The target is an OmpR/PhoB-type domain-containing protein from the Terrabacteria group.

Target sequence: MTKPFSPKELVARLRAVFRRIETATSTGSEMIRIAGLTLDVPRMRVTSELREIEELTPTEFELLATLTRQPGRVFTRAQLLDAIHGVAFESYERAIDAHIKNIRRKIEVKAGEPKYILTVYGVGYKFADK

Starting antibody Fv, with heavy (HC) and light (LC) chains each numbered sequentially: VH: EVQLLESGGGLVQPGGSLRLSCAASGFTLSGYGMSWVRQAPGKGLEWVSAIIEKYGIIYYADSVKGRFTISRDNSKNTLYLQMNSLRAEDTAVYYCAKGKGQTAIADFWGQGTLVTVSS VL: DIQMTQSPSSLSASVGDRVTITCRASQSVDDQLNWYQQKPGKAPKLLIYAASKLQSGVPSRFSGSGSGTDFTLTISSLQPEDFATYYCQQILGETKTFGQGTKVEIK

The predicted pose of the binder on its target:
């Protein structure tokens, strides 16, 4: 018998389960391969041809997956926040910038000169579409 | 040659309305983020509003939210600012500014149009 | 809103001087910071964008530095046409707030 949860904790757990089910159902074993990165969506793992990548948090992975599914598409901070609600229930729009900074630190060769996740000034972020 | 020409300013009583226009030439308005910035006499710059329609972005300063509406007419290559419920604090020169592409970096500015809100 | 505070509010300088103006944000704005120049009776002109990138047509004596909360505009050798008011602006937030301005005057 599972322990009772707070309403917020229960909602967060349910959202995480539904997201995993929906991802597996729509894509089977979705793999995103772009710019030498490979995202294993069901396992929430990222690998690179160039170097070893520090493990991403679930929130960081979901943001990267959102961006890489539509290369070149600009996402506002509000749109990125919506994309991670199932994983990061308590995030704010300003937390998006910190998450992007952390993702860049882990996947970019030079975080200050990003080549994967690009800033669109005054608007939001995009994954490079080269 | 890029040009931005603001018009529609003038004297209006508190509670009144004005519609500012910014006629753009030398570029297609819809390709760029656009903004309004104002400057009260003898004061600094105050950002008012921006529109970056490609990304569904329309933002307002808190001081004007609910009273001002930014819009564009792409067939006339013209940006607008509808100003309602005007207050004395809205007295300023209003500048129209063009973004660097679809960004909020204002790389070209019009000459401004004066709005005076006084009884 | 992200508040932007410039220092100093005014300064006097001579032609040839190195001039430094600072801008502080109330919270991090990353590198989403612009600098503008405005002469009396004229519209503002973009000098620097993305904290440190020089706008096309702007003389190389202008430079910008910083990220996060602390930013600097530097004029390496002040020229007669540089006497103006300078503004910083953050564009990370929904509201794209300006600093209050720094007036650079002839000494």
């Amino acid at each position: 018998m599972t322990k009772p949860f707070s309403p917020k904790e229960l909602v967060a757990r349910l959202r995480a389960v539904f997201r995993r089910i929906e991802t597996a159902t729509s894509t089977g074993s979705e793999m995103i391969r772009i710019a030498g990165l490979t995202l294993d969506v069901p396992r929430m793992r990222v690998t690179s041809e160039l170097r070893e990548i520090e493990e991403l948090t679930p929130t960081e992975f979901e943001l990267l997956a959102t961006l890489t599914r539509q290369p070149g598409r600009v996402f506002t901070r509000a749109q990125l926040l919506d994309a991670i609600h199932g994983v990061a229930f308590e995030s704010y729009e300003r937390a998006i910038d910190a998450h992007i900074k952390n993702i860049r630190r882990k996947i970019e060769v030079k975080a200050g000169e990003p080549k994967y996740i690009l800033t669109v000034y005054g608007v939001g972020y995009k994954f490079a579409d080269k | 040659e890029v040009q931005l020409l603001e018009s529609g300013g003038g004297l209006v009583q508190p509670g009144g309305s004005l519609r500012l226009s910014c006629a753009a030439s030398g570029f297609t308005l819809s390709g760029y983020g656009m903004s309004w910035v104002r400057q009260a006499p003898g004061k600094g710059l105050e950002w008012v509003s921006a529109i970056i329609e490609k990304y569904g972005i329309i933002y307002y300063a808190d001081s004007v939210k609910g009273r001002f509406t930014i819009s564009r007419d792409n067939s006339k290559n013209t940006l607008y600012l509808q100003m309602n419920s005007l207050r004395a604090e809205d007295t300023a020169v209003y500048y129209c500014a063009k973004g660097k592409g679809q960004t909020a970096i204002a790389d070209f500015w019009g000459q401004g149009t004066l709005v005076t809100v006084s009884s | 809103d992200i508040q932007m505070t410039q220092s100093p509010s005014s300064l006097s300088a001579s032609v040839g001087d190195r001039v430094t103006i600072t801008c502080r944000a109330s919270q991090s704005v990353d590198d989403q910071l612009n600098w503008y120049q405005q002469k009396p009776g004229k519209a503002p002109k973009l000098l620097i964008y993305a904290a440190s990138k020089l706008q096309s047509g702007v003389p190389s004596r202008f430079s910008g530095s910083g990220s996060g909360t602390d930013f600097t505009l530097t004029i390496s050798s002040l020229q007669p046409e540089d006497f103006a008011t300078y503004y910083c602006q953050q564009i990370l937030g929904e509201t794209k707030t300006f600093g209050q301005g720094t007036k650079v005057e002839i000494k």

All structures and binding changes here are computed predictions, with no measurement to confirm them.

Round 1: LC Leu92 rests against target Asp97 and hydrogen-bonds through its backbone to target Arg77. What does LC L92F do?

Prediction: It ranks worse than the starting design. Phe92 keeps both contacts and adds packing against Arg77, but HC Ala104 loses touch with target Gly122. The rigid ring may shift the neighboring loops.

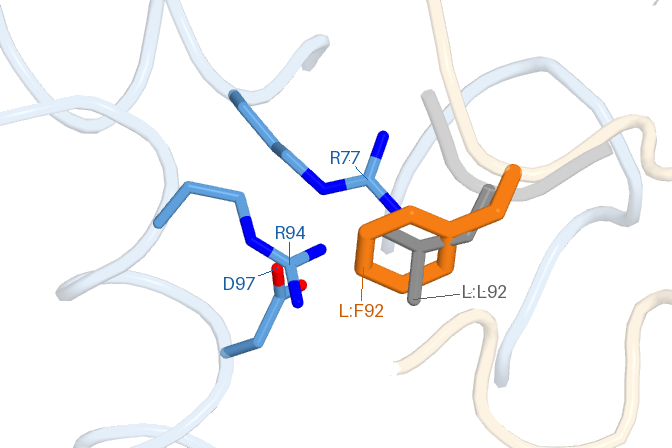
LC L92F, with the old side chain gray, the new one orange, and target Arg77, Arg94 and Asp97 blue. Each close-up shows one of several predicted models, with close polar atoms joined by dashes; the description keeps to bonds found in a majority of the models.

Round 2: HC Thr103, in CDR-H3, lies against target Tyr121. How does HC T103D fare?

Prediction: The mutation is predicted to be strongly deleterious. No reliable binding pose emerges, so the cause is uncertain, but stripping water from a carboxylate beside an aromatic ring is probably costly.

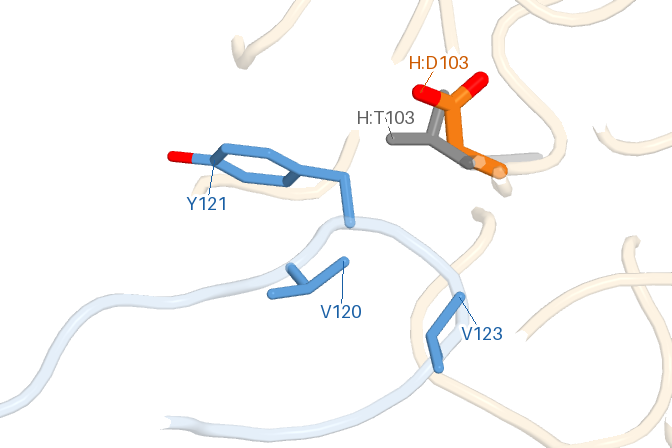
HC T103D overlaid on the earlier pose, near target Val120, Tyr121 and Val123.

Round 3: HC Tyr55, in CDR-H2, covers target Val74 and Val123. What happens with HC Y55D?

Prediction: It underperforms badly in silico, and the antibody cannot be placed with confidence. A short, charged side chain is presumably a poor partner for two valines.

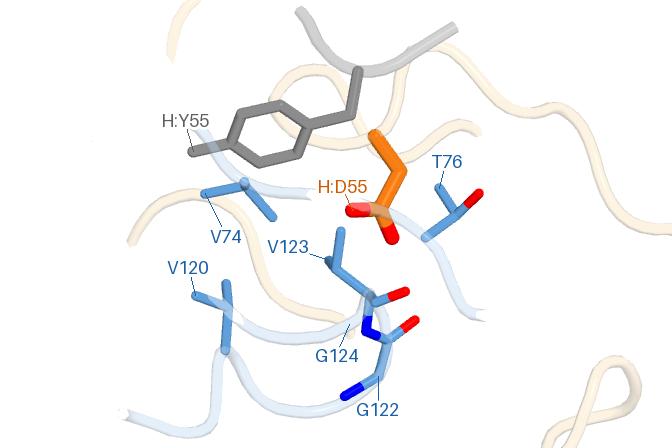
HC Y55D overlaid on the earlier pose, near target Val74, Thr76 and Val123.

Round 4: HC Ile105 contacts target Tyr121, while LC Asp30 sits near the similarly charged target Asp97. What comes of pairing HC I105A with LC D30L?

Prediction: The pair ranks far worse and yields no trustworthy pose. Lost packing around Tyr121 may outweigh any relief from repulsion, though neither mutation is tested alone.

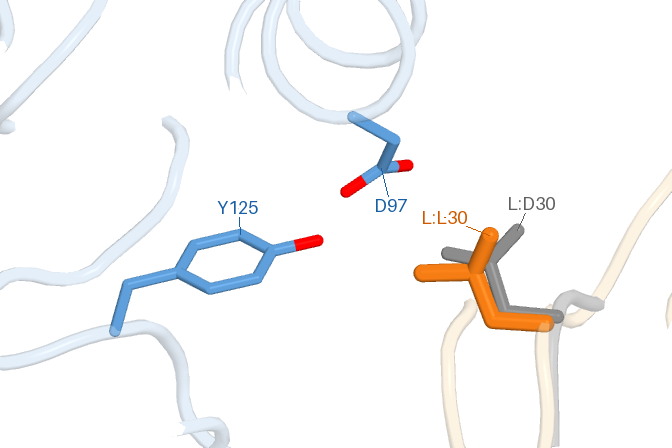
LC D30L overlaid on the earlier pose, near target Asp97 and Tyr125.

Round 5: HC Tyr55 meets target Val74 and Val123, and HC Gln102 only grazes target Val120 and Val123. What about HC Y55H with HC Q102E?

Prediction: Together they outperform the starting design in silico and become the running best. His55 lies against target Arg73 and Val74 and hydrogen-bonds to the Val74 backbone, while Glu102 forms a salt bridge with target Lys126. Elsewhere, HC Thr103 picks up target Val120, and LC Leu92 loses its backbone bond to target Arg77. Either new polar interaction could explain the gain.

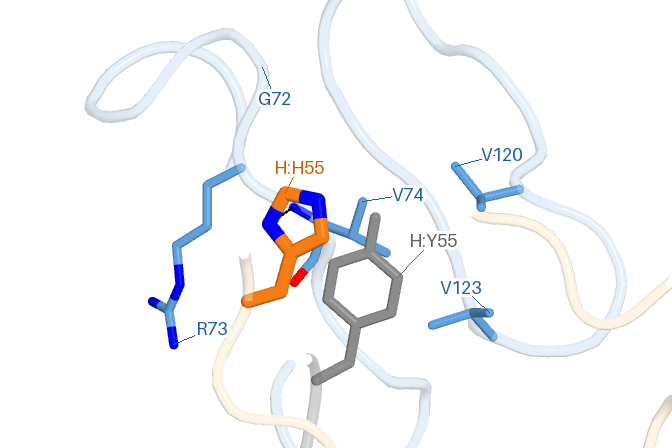
HC Y55H beside target Arg73, Val74 and Val123.

Round 6: In CDR-L3, LC Ile91 sits against target Tyr121 and Gly122, and LC Leu92 now leans on target Arg94. How do LC I91L and LC L92V do together?

Prediction: They rank worse than the running best. Both positions keep their partners, Val92 regains the backbone bond to target Arg77, HC Tyr59 bonds to the target Val123 backbone, and LC Lys96 packs against Gly122. These added contacts do not explain the decline.

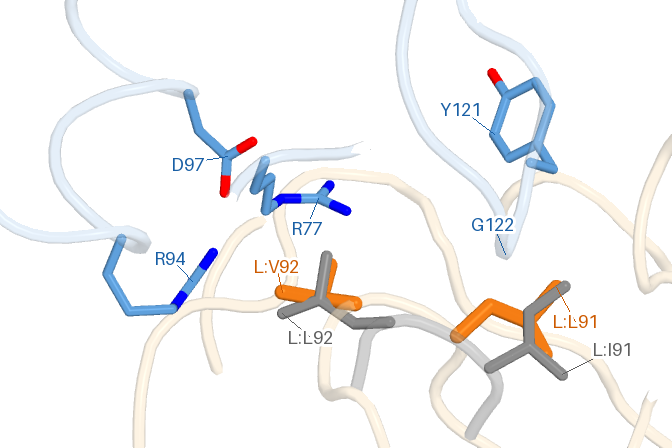
LC I91L and L92V with target Arg77, Arg94, Tyr121 and Gly122.

Round 7: LC Gly93 has no consistent contact with the target. What is the effect of LC G93Y?

Prediction: It is predicted to be neutral and is not kept. Tyr93 hydrogen-bonds to target Arg94, perhaps gaining only enough to pay for displacing water.

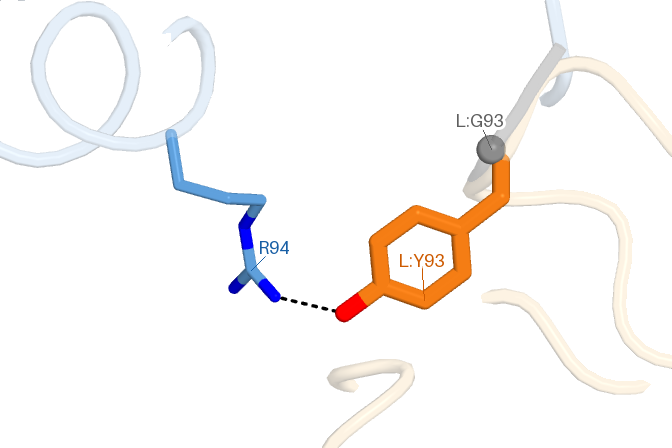
LC G93Y beside target Arg94.

Round 8: With LC Leu92 resting on target Arg94, what does LC L92M change?

Prediction: The design ranks about the same, so leucine stays. Met92 lies along target Arg77 instead, apparently an even trade between two arginines.

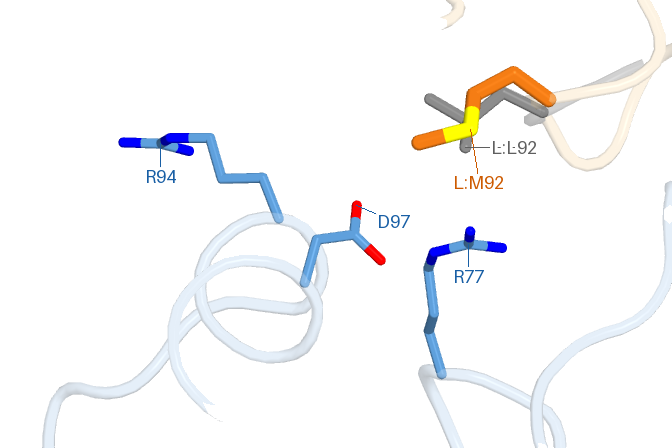
LC L92M among target Arg77, Arg94 and Asp97.

Round 9: LC Ile91 touches target Tyr121 and Gly122. How does LC I91L behave alone?

Prediction: It underperforms the running best in silico. Leu91 keeps the same partners and LC Lys96 adds packing against Gly122, so the contacts offer no clear cause. Isoleucine's branching close to the backbone may simply fit better. This mutation could also account for the decline in round 6.

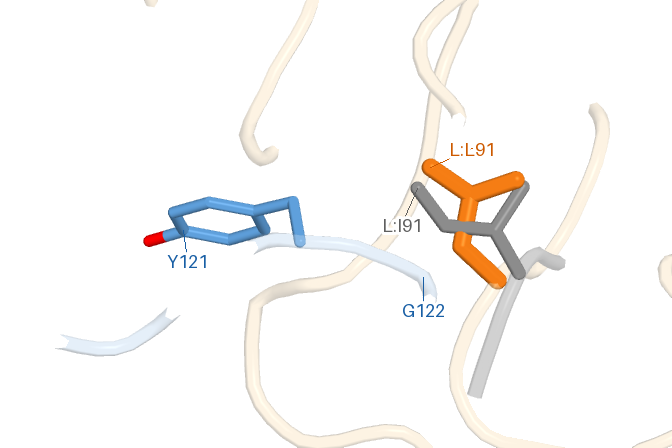
LC I91L beside target Tyr121 and Gly122.

Round 10: HC Tyr59, in CDR-H2, just brushes target Thr76, Gly122 and Val123. What follows when HC Y59F removes its hydroxyl?

Prediction: The mutation is predicted to be beneficial and joins the running best. Phe59 settles against Thr76 and Val123, although HC Thr103 loses contact with target Val120. Without a hydroxyl to accommodate, the ring can probably sit closer to this largely nonpolar patch.

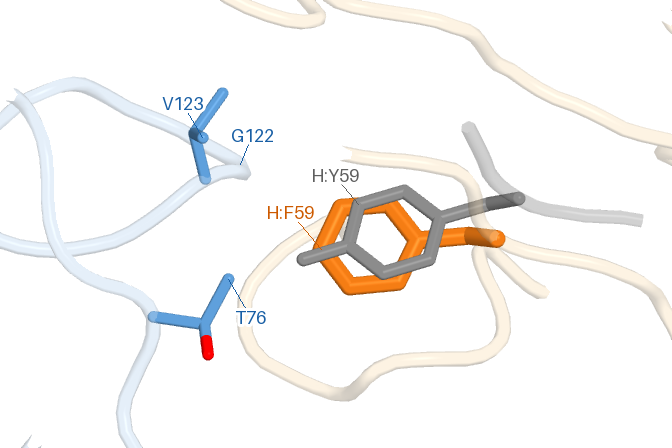
HC Y59F with target Thr76, Gly122 and Val123.

Round 11: LC Leu92 now touches both target Arg77 and Arg94. How does the polar replacement LC L92Q compare?

Prediction: It ranks about level with the running best and is set aside. Gln92 hydrogen-bonds to target Arg77 and Asp97, and its backbone also bonds to Arg77. Meanwhile, LC Asp30 loses a salt bridge it had formed with Arg94, which may cancel the benefit.

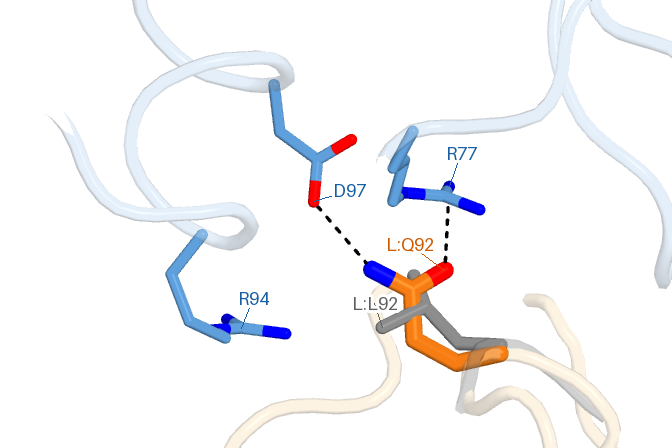
LC L92Q among target Arg77, Arg94 and Asp97.

Round 12: HC His55 contacts target Arg73 and Val74, bonding to the latter's backbone, and the backbone of LC Ser28 bonds to target Arg94. What do HC H55R and LC S28G do together?

Prediction: The combination is predicted to be very harmful. Arg55 still touches Arg73, putting two positive charges together, and no longer holds Val74. Gly28 makes no lasting contact. HC Phe59 also loses target Thr76, while LC Asp30 and LC Leu92 both lose Arg94. Charge repulsion and a looser CDR-L1 are both plausible causes, and this round cannot separate them.

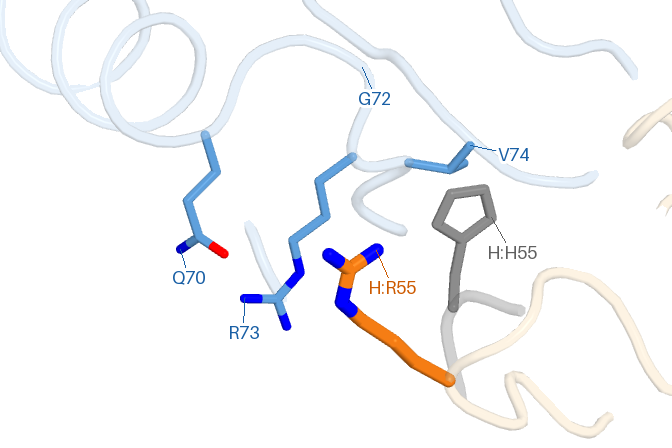
HC H55R near target Gly72, Arg73 and Val74.

Round 13: HC His55 again starts against target Arg73 and Val74, with its bond to the Val74 backbone. Where does HC H55W land?

Prediction: It is predicted to be harmless but no improvement, so histidine remains. Trp55 spreads across target Gly72, Arg73 and Val74 without the hydrogen bond. Broader packing seems to make up for that loss.

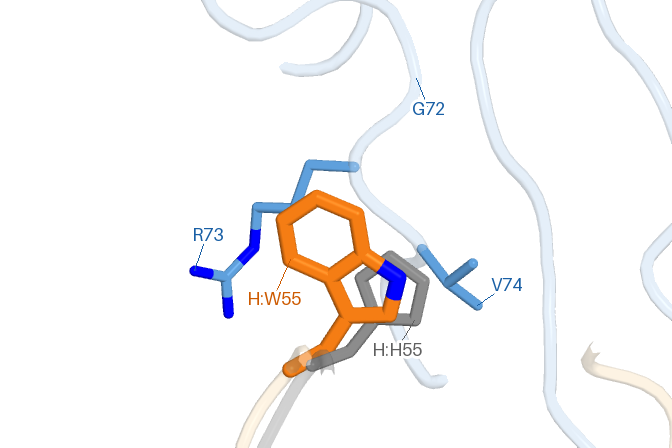
HC H55W with target Gly72, Arg73 and Val74.

Round 14: HC Ala104 touches target Gly122 and shares a backbone-to-backbone hydrogen bond with target Tyr121. What does the larger side chain of HC A104L do?

Prediction: This design ranks better and becomes the running best. Leu104 preserves both interactions and also reaches target Val123. At target Arg94, LC Gln27 gains a hydrogen bond as LC Asp30 loses its salt bridge. The likely benefit is extra hydrophobic burial with the backbone pairing intact.

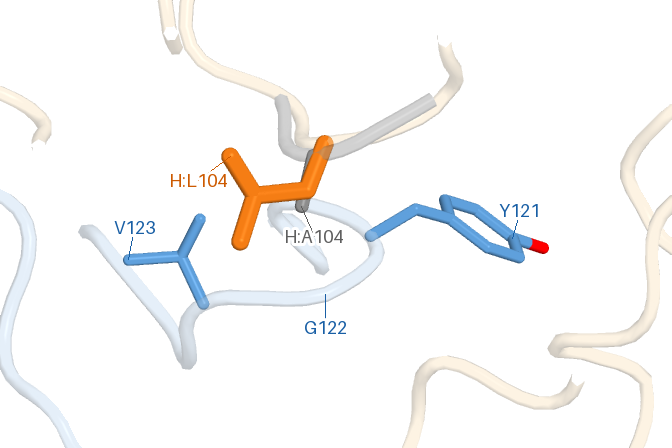
HC A104L beside target Tyr121, Gly122 and Val123.

Round 15: LC Lys96 hydrogen-bonds to the backbone of target Gly122. What results from LC K96G?

Prediction: It underperforms the running best by a wide margin in silico, leaving no dependable pose. Glycine removes the bonding side chain and may also make CDR-L3 too flexible.

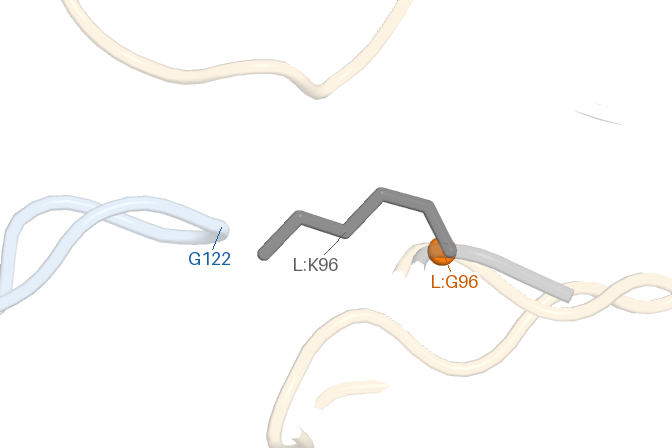
LC K96G overlaid on the earlier pose, near target Gly122.

The overall best is the round 14 design, which carries HC Y55H, Y59F, Q102E and A104L with an unchanged light chain. It ranks far better than the start in predicted binding.

Final sequence: VH: EVQLLESGGGLVQPGGSLRLSCAASGFTLSGYGMSWVRQAPGKGLEWVSAIIEKHGIIFYADSVKGRFTISRDNSKNTLYLQMNSLRAEDTAVYYCAKGKGETLIADFWGQGTLVTVSS VL: DIQMTQSPSSLSASVGDRVTITCRASQSVDDQLNWYQQKPGKAPKLLIYAASKLQSGVPSRFSGSGSGTDFTLTISSLQPEDFATYYCQQILGETKTFGQGTKVEIK

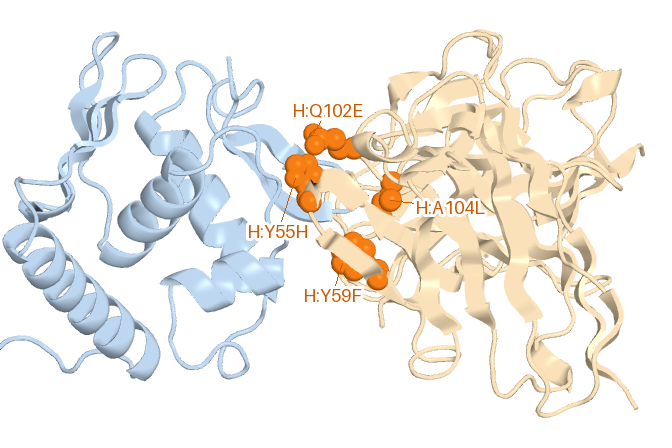
The final complex, with the target pale blue, the binder pale orange and the mutated side chains as orange spheres.

The predictions favor a binder that surrounds target Tyr121, Gly122 and Val123. HC Thr103 and Ile105 join LC Asp31, Gln32, Ala50 and Ile91 around the tyrosine, while HC Leu104, LC Gln32 and LC Lys96 hydrogen-bond to the target backbone. The gains traceable to single mutations come from nonpolar side chains that reach Val123: phenylalanine at HC 59 and leucine at HC 104, alongside the existing HC Ile52 and Ile57.

Around that core, they favor histidine or tryptophan at HC 55, against target Arg73 and Val74, and glutamate at HC 102, facing target Lys126, though the glutamate is never tested alone. LC 92 accepts leucine, methionine or glutamine, and extra hydrogen bonds from LC 92 or 93 bring no clear advantage.

The changes to avoid are aspartate at HC 55 or 103, leucine at LC 91, phenylalanine at LC 92 and glycine at LC 96. HC H55R with LC S28G and HC I105A with LC D30L are also strongly disfavored, although that evidence applies only to the pairs.